The target is the oxidase ustYa from Mycena, possibly just one domain of it: MWFNHTDRYTLNATADWRSVLPPGNGWVKLGLGYRPFSISMYHQLHCIIGIRHALYLSAIGEESRAAATRSHSNHCFNYLRQLLLCGADTTLEPTEVLNLPDGRVGAAASGEGVRHVCRDWTQVRSFVERNWQQWPTED

The starting design is an 82-residue minibinder: MNAREYLLEALDDFFNEKGHPVMDPYELRDKLFDALDMAKREGNEEIIRIAEKFLEIFKKYPDLMSWGAYLDLRRLYKKVKS

Predicted complex (target, then binder):
Amino acid sequence: MWFNHTDRYTLNATADWRSVLPPGNGWVKLGLGYRPFSISMYHQLHCIIGIRHALYLSAIGEESRAAATRSHSNHCFNYLRQLLLCGADTTLEPTEVLNLPDGRVGAAASGEGVRHVCRDWTQVRSFVERNWQQWPTED
Amino acid sequence: MNAREYLLEALDDFFNEKGHPVMDPYELRDKLFDALDMAKREGNEEIIRIAEKFLEIFKKYPDLMSWGAYLDLRRLYKKVKS
């Protein structure tokens, strides 16, 4: 999978972020008793959505609502930190020459245009959507 | 639309016809805050109390991926709709 620049999924792109989670918000029900499980990939995406939502609320002046959202963020920071370490992605990103504002020449890596070897997340999404369609009617 | 109608529409949109959650819980919480603000402007004490009860569920479960939060939201929704 190529990690390319995009103009989508910005702070104000509510519809893009709404599309990231499947119906049922990334939960699956498994076994004869339809026991609920969270799929870690969608829990990670939910954490990013929550952090984005707190920043969005602050940007539009909804500071008390942003503060309520931020109280959840410590869990998300710790969860995402552990997940990044657990995955231990060692994909090498080449550096580019940058002219710094003070006239120095630096080196930076944006990570854009770099190919990663990825699991096929589209199969995970298809499974979650099919599972959701099989959920029993709630009482 | 008044605060009562707005609140009930938000809850009806959050749960599909099978009773499953289909809206992002952050979106529902924003709509509950909107309903509370509307109810305060109207002086509707009943809707103020109902909106506050729903918002307390989000405080109880700081992890909004909690299945317990969905169960509590659904319980309270059924009680309000009865």
């Amino acid at each position: 999978m190529w990690f390319n620049h995009t103009d989508r999924y910005t702070l104000n792109a509510t519809a893009d972020w709404r599309s990231v989670l499947p119906p049922g918000n990334g939960w699956v029900k498994l076994g004869l008793g339809y026991r609920p499980f969270s799929i870690s990939m969608y829990h990670q995406l939910h954490c990013i959505i929550g952090i984005r939502h707190a920043l969005y609320l602050s940007a539009i002046g909804e500071e008390s609502r942003a503060a309520a959202t931020r109280s959840h963020s410590n869990h998300c920071f710790n969860y995402l930190r552990q997940l990044l370490l657990c995955g231990a992605d060692t994909t090498l990103e080449p550096t580019e020459v940058l002219n710094l504002p003070d006239g120095r020449v630096g080196a930076a890596a944006s990570g854009e245009g770099v190919r990663h070897v990825c699991r096929d997340w589209t199969q995970v999404r298809s499974f979650v959507e099919r599972n959701w369609q099989q959920w029993p009617t709630e009482d | 639309m008044n605060a009562r109608e707005y609140l009930l529409e938000a809850l009806d949109d959050f749960f599909n016809e099978k009773g499953h959650p289909v809206m992002d819980p952050y979106e529902l919480r924003d709509k509950l805050f909107d309903a509370l603000d509307m109810a305060k402007r109207e002086g509707n004490e009943e809707i103020i109390r109902i909106a506050e009860k729903f918002l307390e569920i989000f405080k109880k479960y700081p992890d909004l991926m909690s299945w317990g939060a969905y169960l509590d939201l659904r319980r309270l929704y059924k009680k309000v709709k009865s």

The site includes helical target residues such as His46, His53, Arg65 and His75, a patch around Trp27, and the tail from Trp135 to Asp139. The binder meets it with two loops and its second and fourth helices.

All structures and outcomes here are computed, with binding judged from predicted complexes and never measured. Each mutant alters the working design, the best binder so far, and is compared with it.

## Mutant 1

What does changing methionine 23 to glutamine, proline 25 to alanine and aspartate 34 to glutamine do to binding?

It impairs predicted binding. The binder's loop residue 23 keeps its backbone hydrogen bond to the target's Asn25, and Pro25 had little contact to lose. The likelier cost is on helix 2, where neutral Gln34 gives up a salt bridge to the target's Arg65.

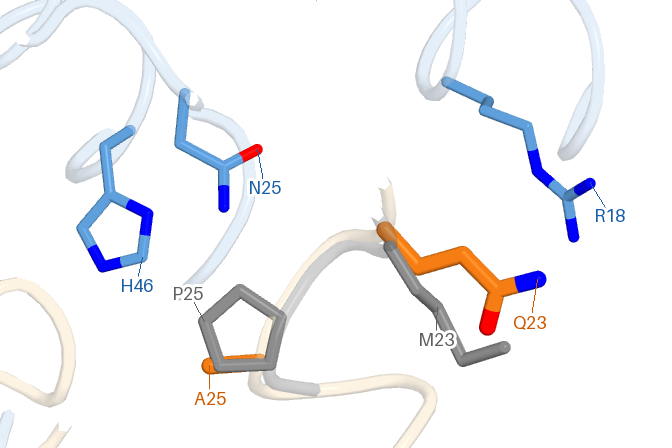
Methionine 23 to glutamine and proline 25 to alanine near the target's Arg18, Asn25 and His46, with old side chains gray, new ones orange and target residues blue. Throughout, dashed lines are the polar contacts of just the one model drawn; the text goes by what most predictions agree on, which may be fewer bonds.

## Mutant 2

Were the binder to carry histidine 20 to asparagine, tyrosine 26 to phenylalanine and methionine 65 to isoleucine, how would it fare?

Likely on par, by prediction. Phe26 preserves the ring lying against the target's His46, Gly50, His53 and Thr69. Asn20 adds a hydrogen bond to the target's Lys29, while Ile65 loses touch with its Trp27 and the binder's Arg74 loses a salt bridge. Gains and losses may cancel.

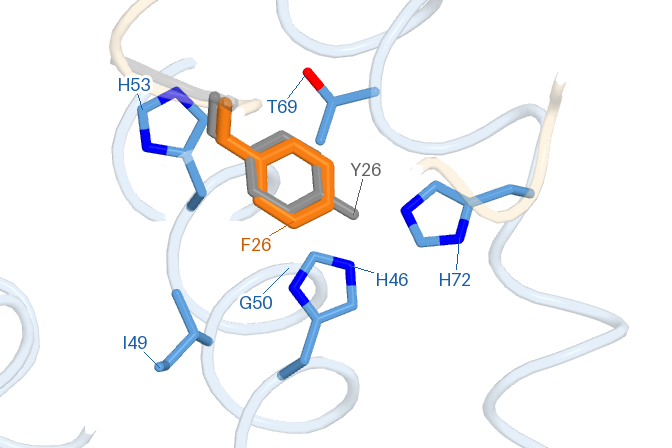
Tyrosine 26 to phenylalanine among the target's His46, Gly50, His53 and Thr69.

## Mutant 3

What would you expect from arginine 29 to phenylalanine, aspartate 30 to tyrosine and arginine 74 to asparagine?

Expect weaker binding. The new helix 2 rings make packing contacts but give up hydrogen bonds to the target's Thr69 and His53. On helix 4, short, neutral Asn74 loses the salt bridge to the target's Glu138.

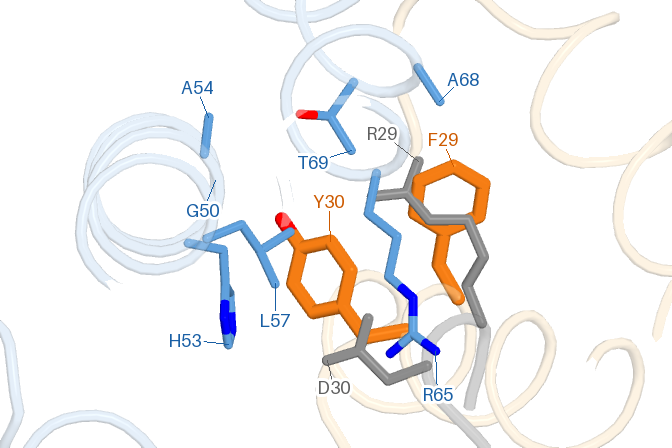
Aspartate 30 to tyrosine and arginine 29 to phenylalanine beside the target's His53, Leu57 and Thr69.

## Mutant 4

Do aspartate 30 to glutamate, phenylalanine 33 to alanine and serine 66 to glutamine affect binding?

Not appreciably, in the prediction. The longer Glu30 keeps its hydrogen bond to the target's His53 and reaches Leu57 and Arg65, forming a salt bridge with the latter. That may offset the ring lost at binder position 33. Residue 66 stays peripheral.

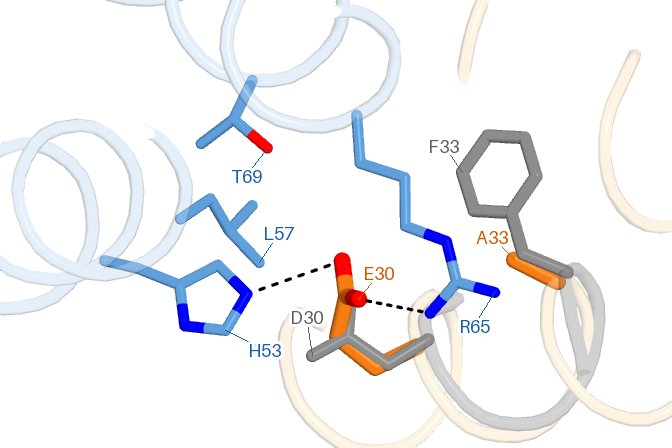
Aspartate 30 to glutamate and phenylalanine 33 to alanine near the target's His53, Leu57 and Arg65.

## Mutant 5

Do proline 25 to valine, aspartate 34 to serine and aspartate 63 to arginine improve binding?

No, predicted binding gets worse. Val25 stays marginal, Ser34 loses the salt bridge to the target's Arg65, and the loop's Arg63 rests on the target's His75 without aspartate's hydrogen bond. Either lost acid could be responsible.

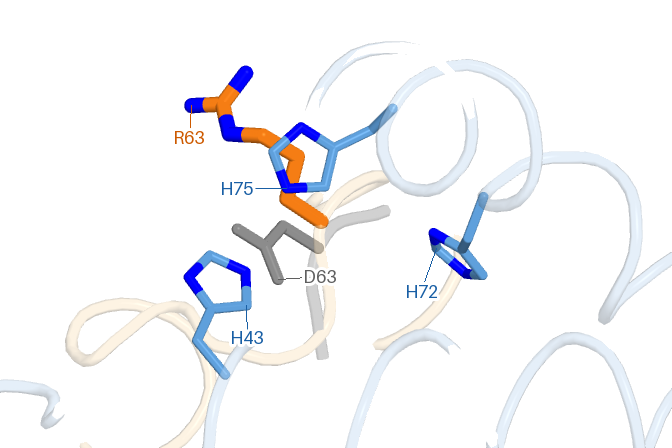
Aspartate 63 to arginine beside the target's His43, His72 and His75.

## Mutant 6

What do tryptophan 67 to phenylalanine, tyrosine 70 to phenylalanine and lysine 78 to leucine do to binding?

They severely impair predicted binding, leaving no reliable pose. All three sit on helix 4. Trp67 normally spans the target's Trp27, Lys29, Pro36 and Trp135, while Tyr70 and Lys78 hydrogen-bond to its Asn25 and Asp139. A smaller ring and two lost polar groups probably undermine this face.

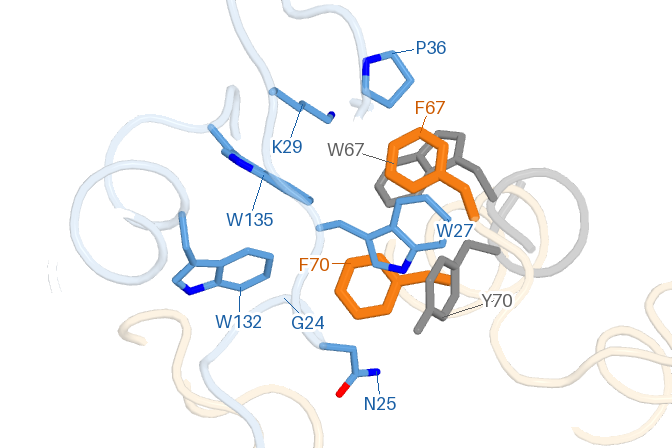
Tryptophan 67 and tyrosine 70, each to phenylalanine, near the target's Asn25, Trp27 and Trp135.

## Mutant 7

How would the binder fare with lysine 18 to glutamine, aspartate 24 to asparagine and arginine 74 to isoleucine?

Likely worse, the model suggests. Gln18 preserves the loop's contacts with the target's Thr137 and Glu138, and residue 24 remains marginal. Ile74 touches the target's Glu138 but cannot pair with its charge or hydrogen-bond to Asp139, a plausible cost.

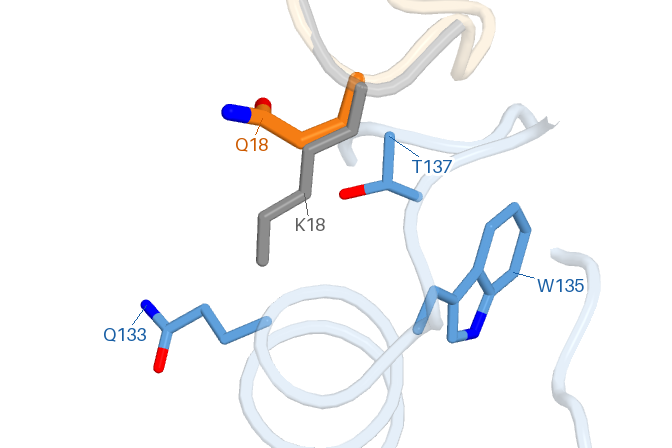
Lysine 18 to glutamine near the target's Gln133, Trp135 and Thr137.

## Mutant 8

What would you expect from histidine 20 to glutamate, aspartate 30 to glutamate and aspartate 63 to threonine?

Expect far weaker binding, with no dependable pose. Glu30 was tolerated earlier, so suspicion falls on the others. Glu20 would bring negative charge near the target's Glu138, and Thr63 removes the acid that bonds to its His75.

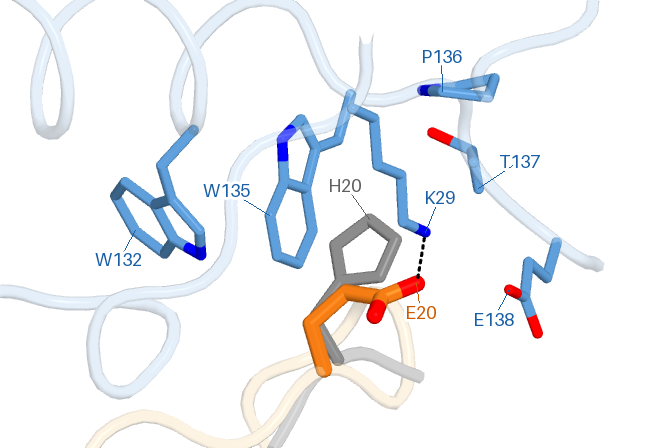
Histidine 20 to glutamate near the target's Trp135, Pro136 and Glu138.

## Mutant 9

Do lysine 18 to asparagine, histidine 20 to tryptophan and phenylalanine 33 to tyrosine affect binding?

They don't appear to, in the model. Trp20 still lies against the target's Trp135 and hydrogen-bonds to the Pro136 backbone, and Tyr33 still meets its Arg65. Asn18 loses a backbone bond to the target's Glu138, without an evident net cost.

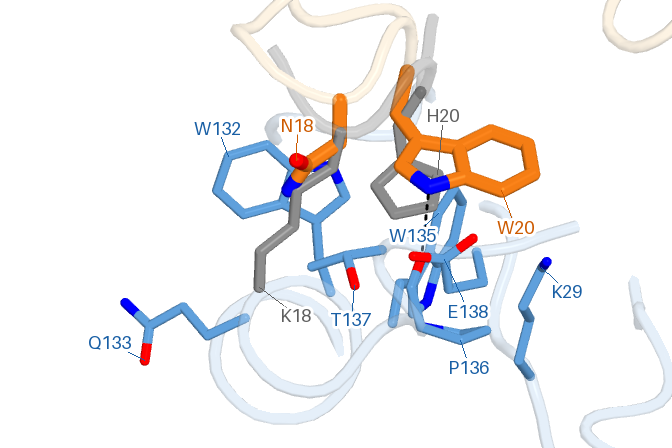
Histidine 20 to tryptophan and lysine 18 to asparagine along the target's Trp135, Pro136 and Thr137.

## Mutant 10

Do lysine 18 to glutamine, proline 21 to asparagine and tyrosine 70 to histidine improve binding?

No, predicted binding is far worse, and the pose is uncertain. Gln18 kept its contacts before. Losing Pro21 may loosen the binder's loop, and the shorter His70 may fall short of the target's Asn25 and Trp27.

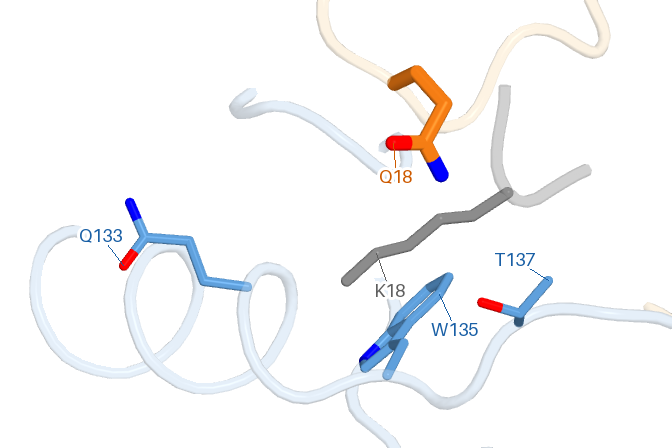
Lysine 18 to glutamine, overlaid on the working design's pose, near the target's Trp135 and Thr137.

## Mutant 11

What do aspartate 34 to serine, leucine 64 to phenylalanine and tyrosine 70 to phenylalanine do to binding?

They weaken predicted binding. Ser34 offers the target's Arg65 only a hydrogen bond in place of a salt bridge. Phe70 still meets the target's Trp27 but lacks the hydroxyl for Asn25, and the bulkier Phe64 adds no firm contact to compensate.

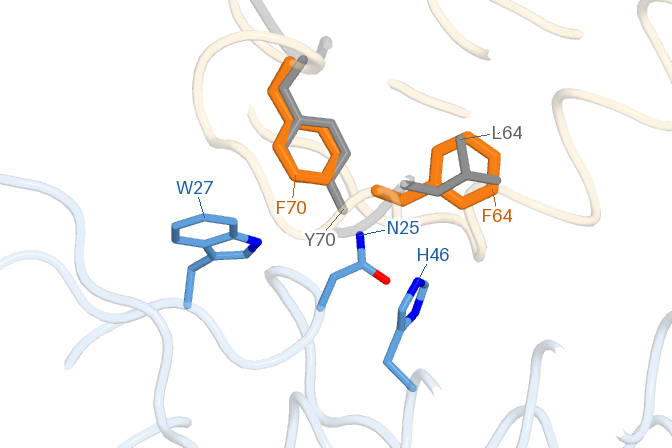
Tyrosine 70 and leucine 64, each to phenylalanine, near the target's Asn25, Trp27 and His46.

## Mutant 12

How would the binder fare with lysine 18 to arginine, tyrosine 26 to leucine and methionine 65 to lysine?

Likely far worse, as the prediction finds no convincing pose. Leu26 removes a broadly packed ring, and Lys65 puts a charge where methionine nestles among the target's Trp27, His43 and His46. Both seem more disruptive than the charge-preserving change at 18.

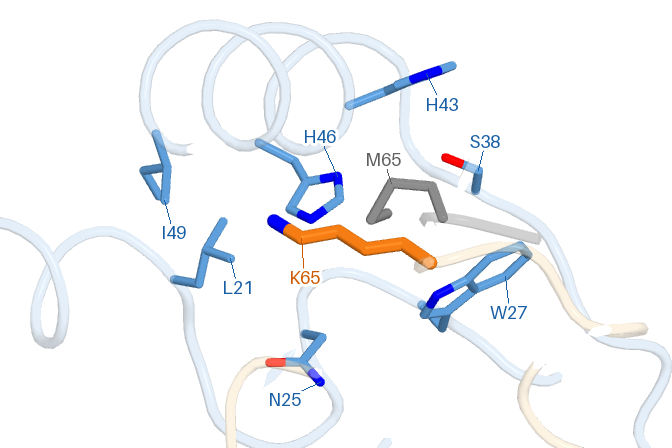
Methionine 65 to lysine, overlaid on the working design's pose, among the target's Trp27, His43 and His46.

## Mutant 13

What would you expect from histidine 20 to asparagine, methionine 23 to glutamate and tyrosine 26 to phenylalanine?

Expect roughly unchanged binding. Asn20 again bonds to the target's Lys29, and Glu23 holds its Asn25 through the backbone, which any of several side chains could allow. Phe26 keeps tyrosine's contacts, suggesting the hydroxyl is dispensable.

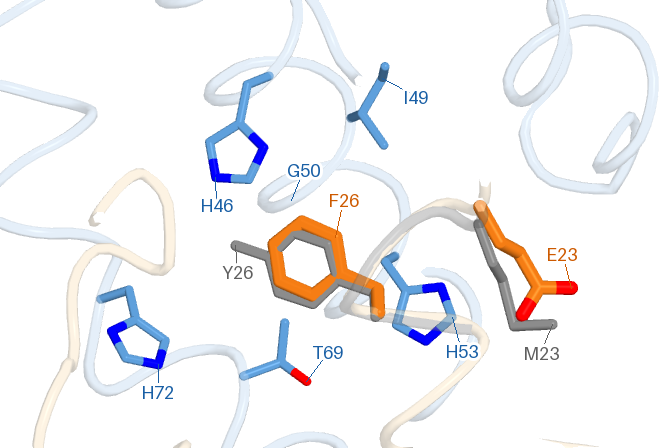
Tyrosine 26 to phenylalanine and methionine 23 to glutamate, with the target's His46, His53 and Thr69.

## Mutant 14

Do glutamate 9 to lysine, arginine 29 to glutamine and serine 66 to asparagine affect binding?

They seem to: predicted binding improves, and this becomes the working design. Gln29 keeps the hydrogen bond to the target's Thr69 while removing positive charge near its Arg65, which may help. The binder's Glu27, Phe33 and Asp63 gain packing contacts. Lys9, on helix 1, has no steady contact and Asn66 only grazes the target, so credit remains uncertain.

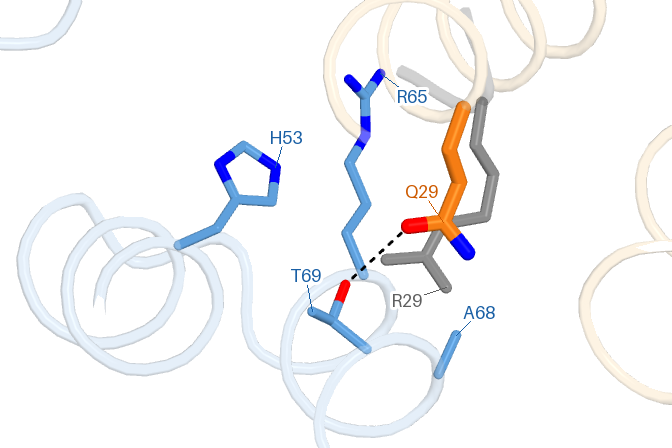
Arginine 29 to glutamine near the target's Arg65, Ala68 and Thr69.

## Mutant 15

Do histidine 20 to asparagine, proline 25 to serine and alanine 69 to phenylalanine improve binding?

Yes, in the prediction, and all three join the working design. Asn20 bonds to the target's Lys29 and touches Trp132, while the binder's Lys18 and Pro21 gain hydrogen bonds to the target's backbone. Yet Asn20 appeared in two neutral mutants, and Ser25 and Phe69 make little or no contact, so contacts don't fully explain the gain.

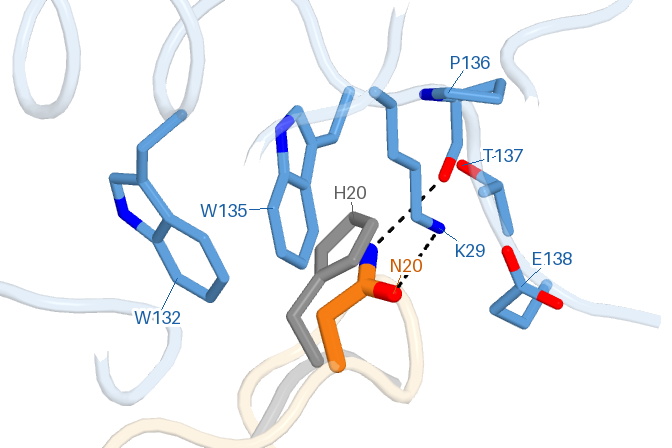
Histidine 20 to asparagine among the target's Lys29, Trp132, Trp135 and Pro136.

## Mutant 16

What do aspartate 30 to glutamate, aspartate 63 to alanine and arginine 74 to glutamine do to binding?

They impair predicted binding. Glu30 again reaches the target's Arg65, but Ala63 loses hydrogen bonds to its His43 and His75, and Gln74 loses the salt bridge to its Glu138. Those losses apparently outweigh the gain.

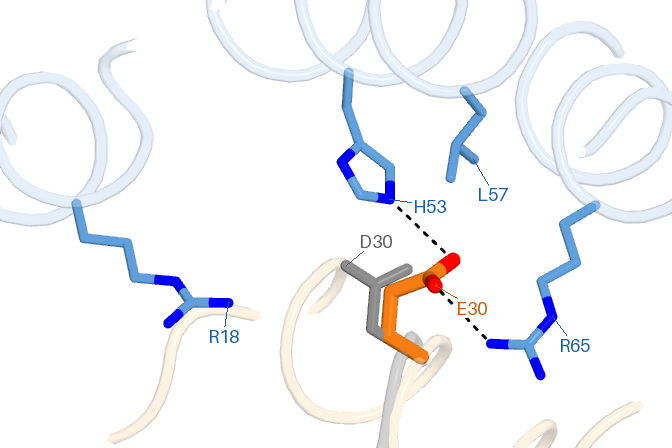
Aspartate 30 to glutamate near the target's His53, Leu57 and Arg65.

## Mutant 17

How would the binder fare with tyrosine 61 to glutamine, leucine 64 to phenylalanine and arginine 74 to alanine?

Likely worse, by prediction. Gln61 keeps a backbone bond to the target's His72, but Phe64 shifts from that histidine to His75, and the binder's Tyr26 and Pro62 lose their contacts with it. Ala74 also leaves the target's Glu138 without its salt bridge.

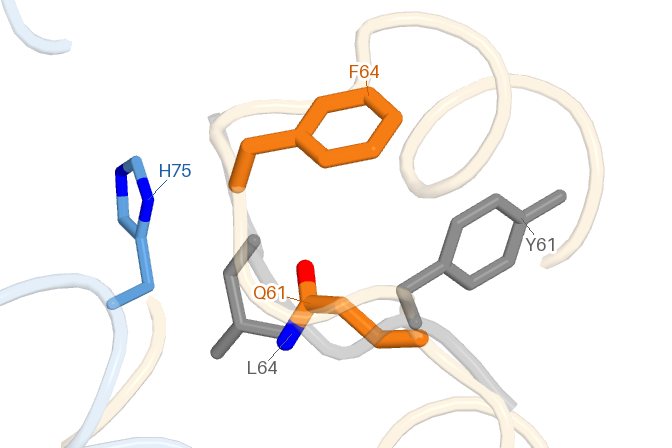
Leucine 64 to phenylalanine and tyrosine 61 to glutamine near the target's His75, with the old binder overlaid on the new pose.

## Mutant 18

What would you expect from lysine 18 to glutamine, tyrosine 61 to tryptophan and leucine 64 to valine?

Expect weaker binding. Trp61 retains the backbone bond to the target's His72, but the shorter Val64 only brushes that residue. Gln18 drops lysine's hydrogen bond to the target's Trp135 backbone. Both losses may reflect reduced reach.

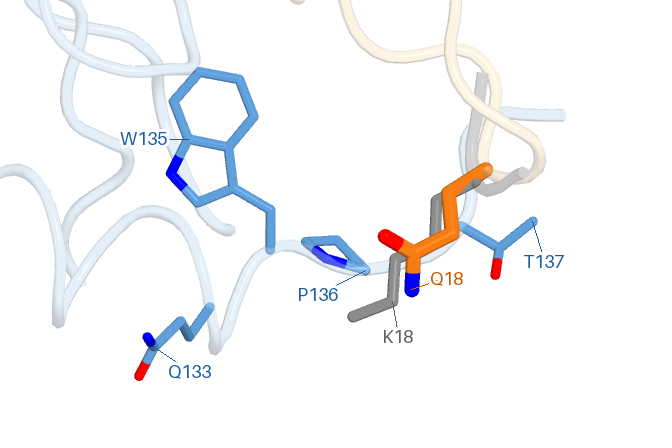
Lysine 18 to glutamine near the target's Trp135, Pro136 and Thr137.

## Mutant 19

Do aspartate 24 to valine, leucine 64 to tyrosine and tryptophan 67 to leucine affect binding?

They seem to: predicted binding weakens sharply. Val24 gains contact with the target's Leu21, and Tyr64 hydrogen-bonds to its His72. But Leu67 keeps only the target's Pro36, losing Trp27, Lys29 and Trp135, and the binder's nearby Tyr70 disengages too. The missing tryptophan is the likeliest cause.

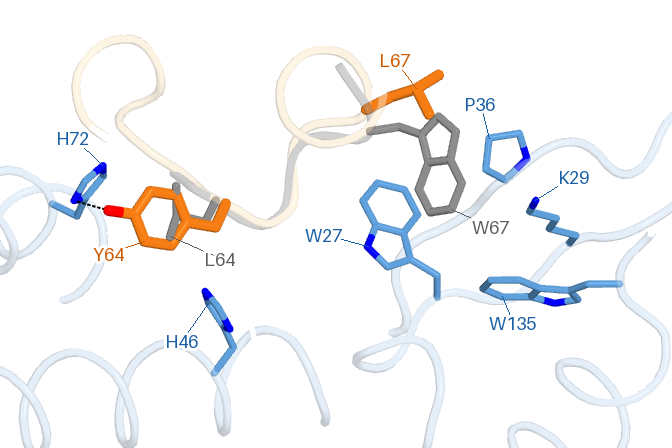
Tryptophan 67 to leucine and leucine 64 to tyrosine, with the target's Trp27, Pro36, His72 and Trp135.

## What this target wants

The best design is mutant 15, with a confidently modelled interface and far better predicted binding than the start. It carries Lys9, Asn20, Ser25, Gln29, Asn66 and Phe69: MNAREYLLKALDDFFNEKGNPVMDSYELQDKLFDALDMAKREGNEEIIRIAEKFLEIFKKYPDLMNWGFYLDLRRLYKKVKS

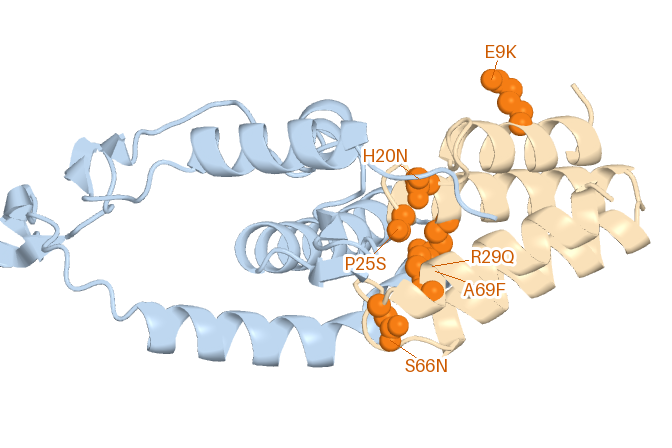
The final complex, with the target pale blue, the binder pale orange and side chains that differ from the start as orange spheres.

Since mutations came in threes, preferences at single positions are inferences. The predictions favor a packed core on the binder: tryptophan at 67 across the target's Trp27 patch, tyrosine at 70 with its hydroxyl, an aromatic ring at 26, a nonpolar side chain at 65 and leucine at 64.

Around that core, they favor matched polar partners. Binder Asp34 pairs with the target's Arg65, Asp63 with its His43 and His75, and Arg74 with its Glu138. Every mutant replacing one of these three fares worse. An acid at binder position 30 suits the target's His53, while Asn20 and Gln29 supply uncharged hydrogen bonds and Lys18 grips the target's tail.

The predictions argue against shrinking the binder's Trp67, putting a charge at 65 or an acid at 20, and trading these polar partnerships for extra packing.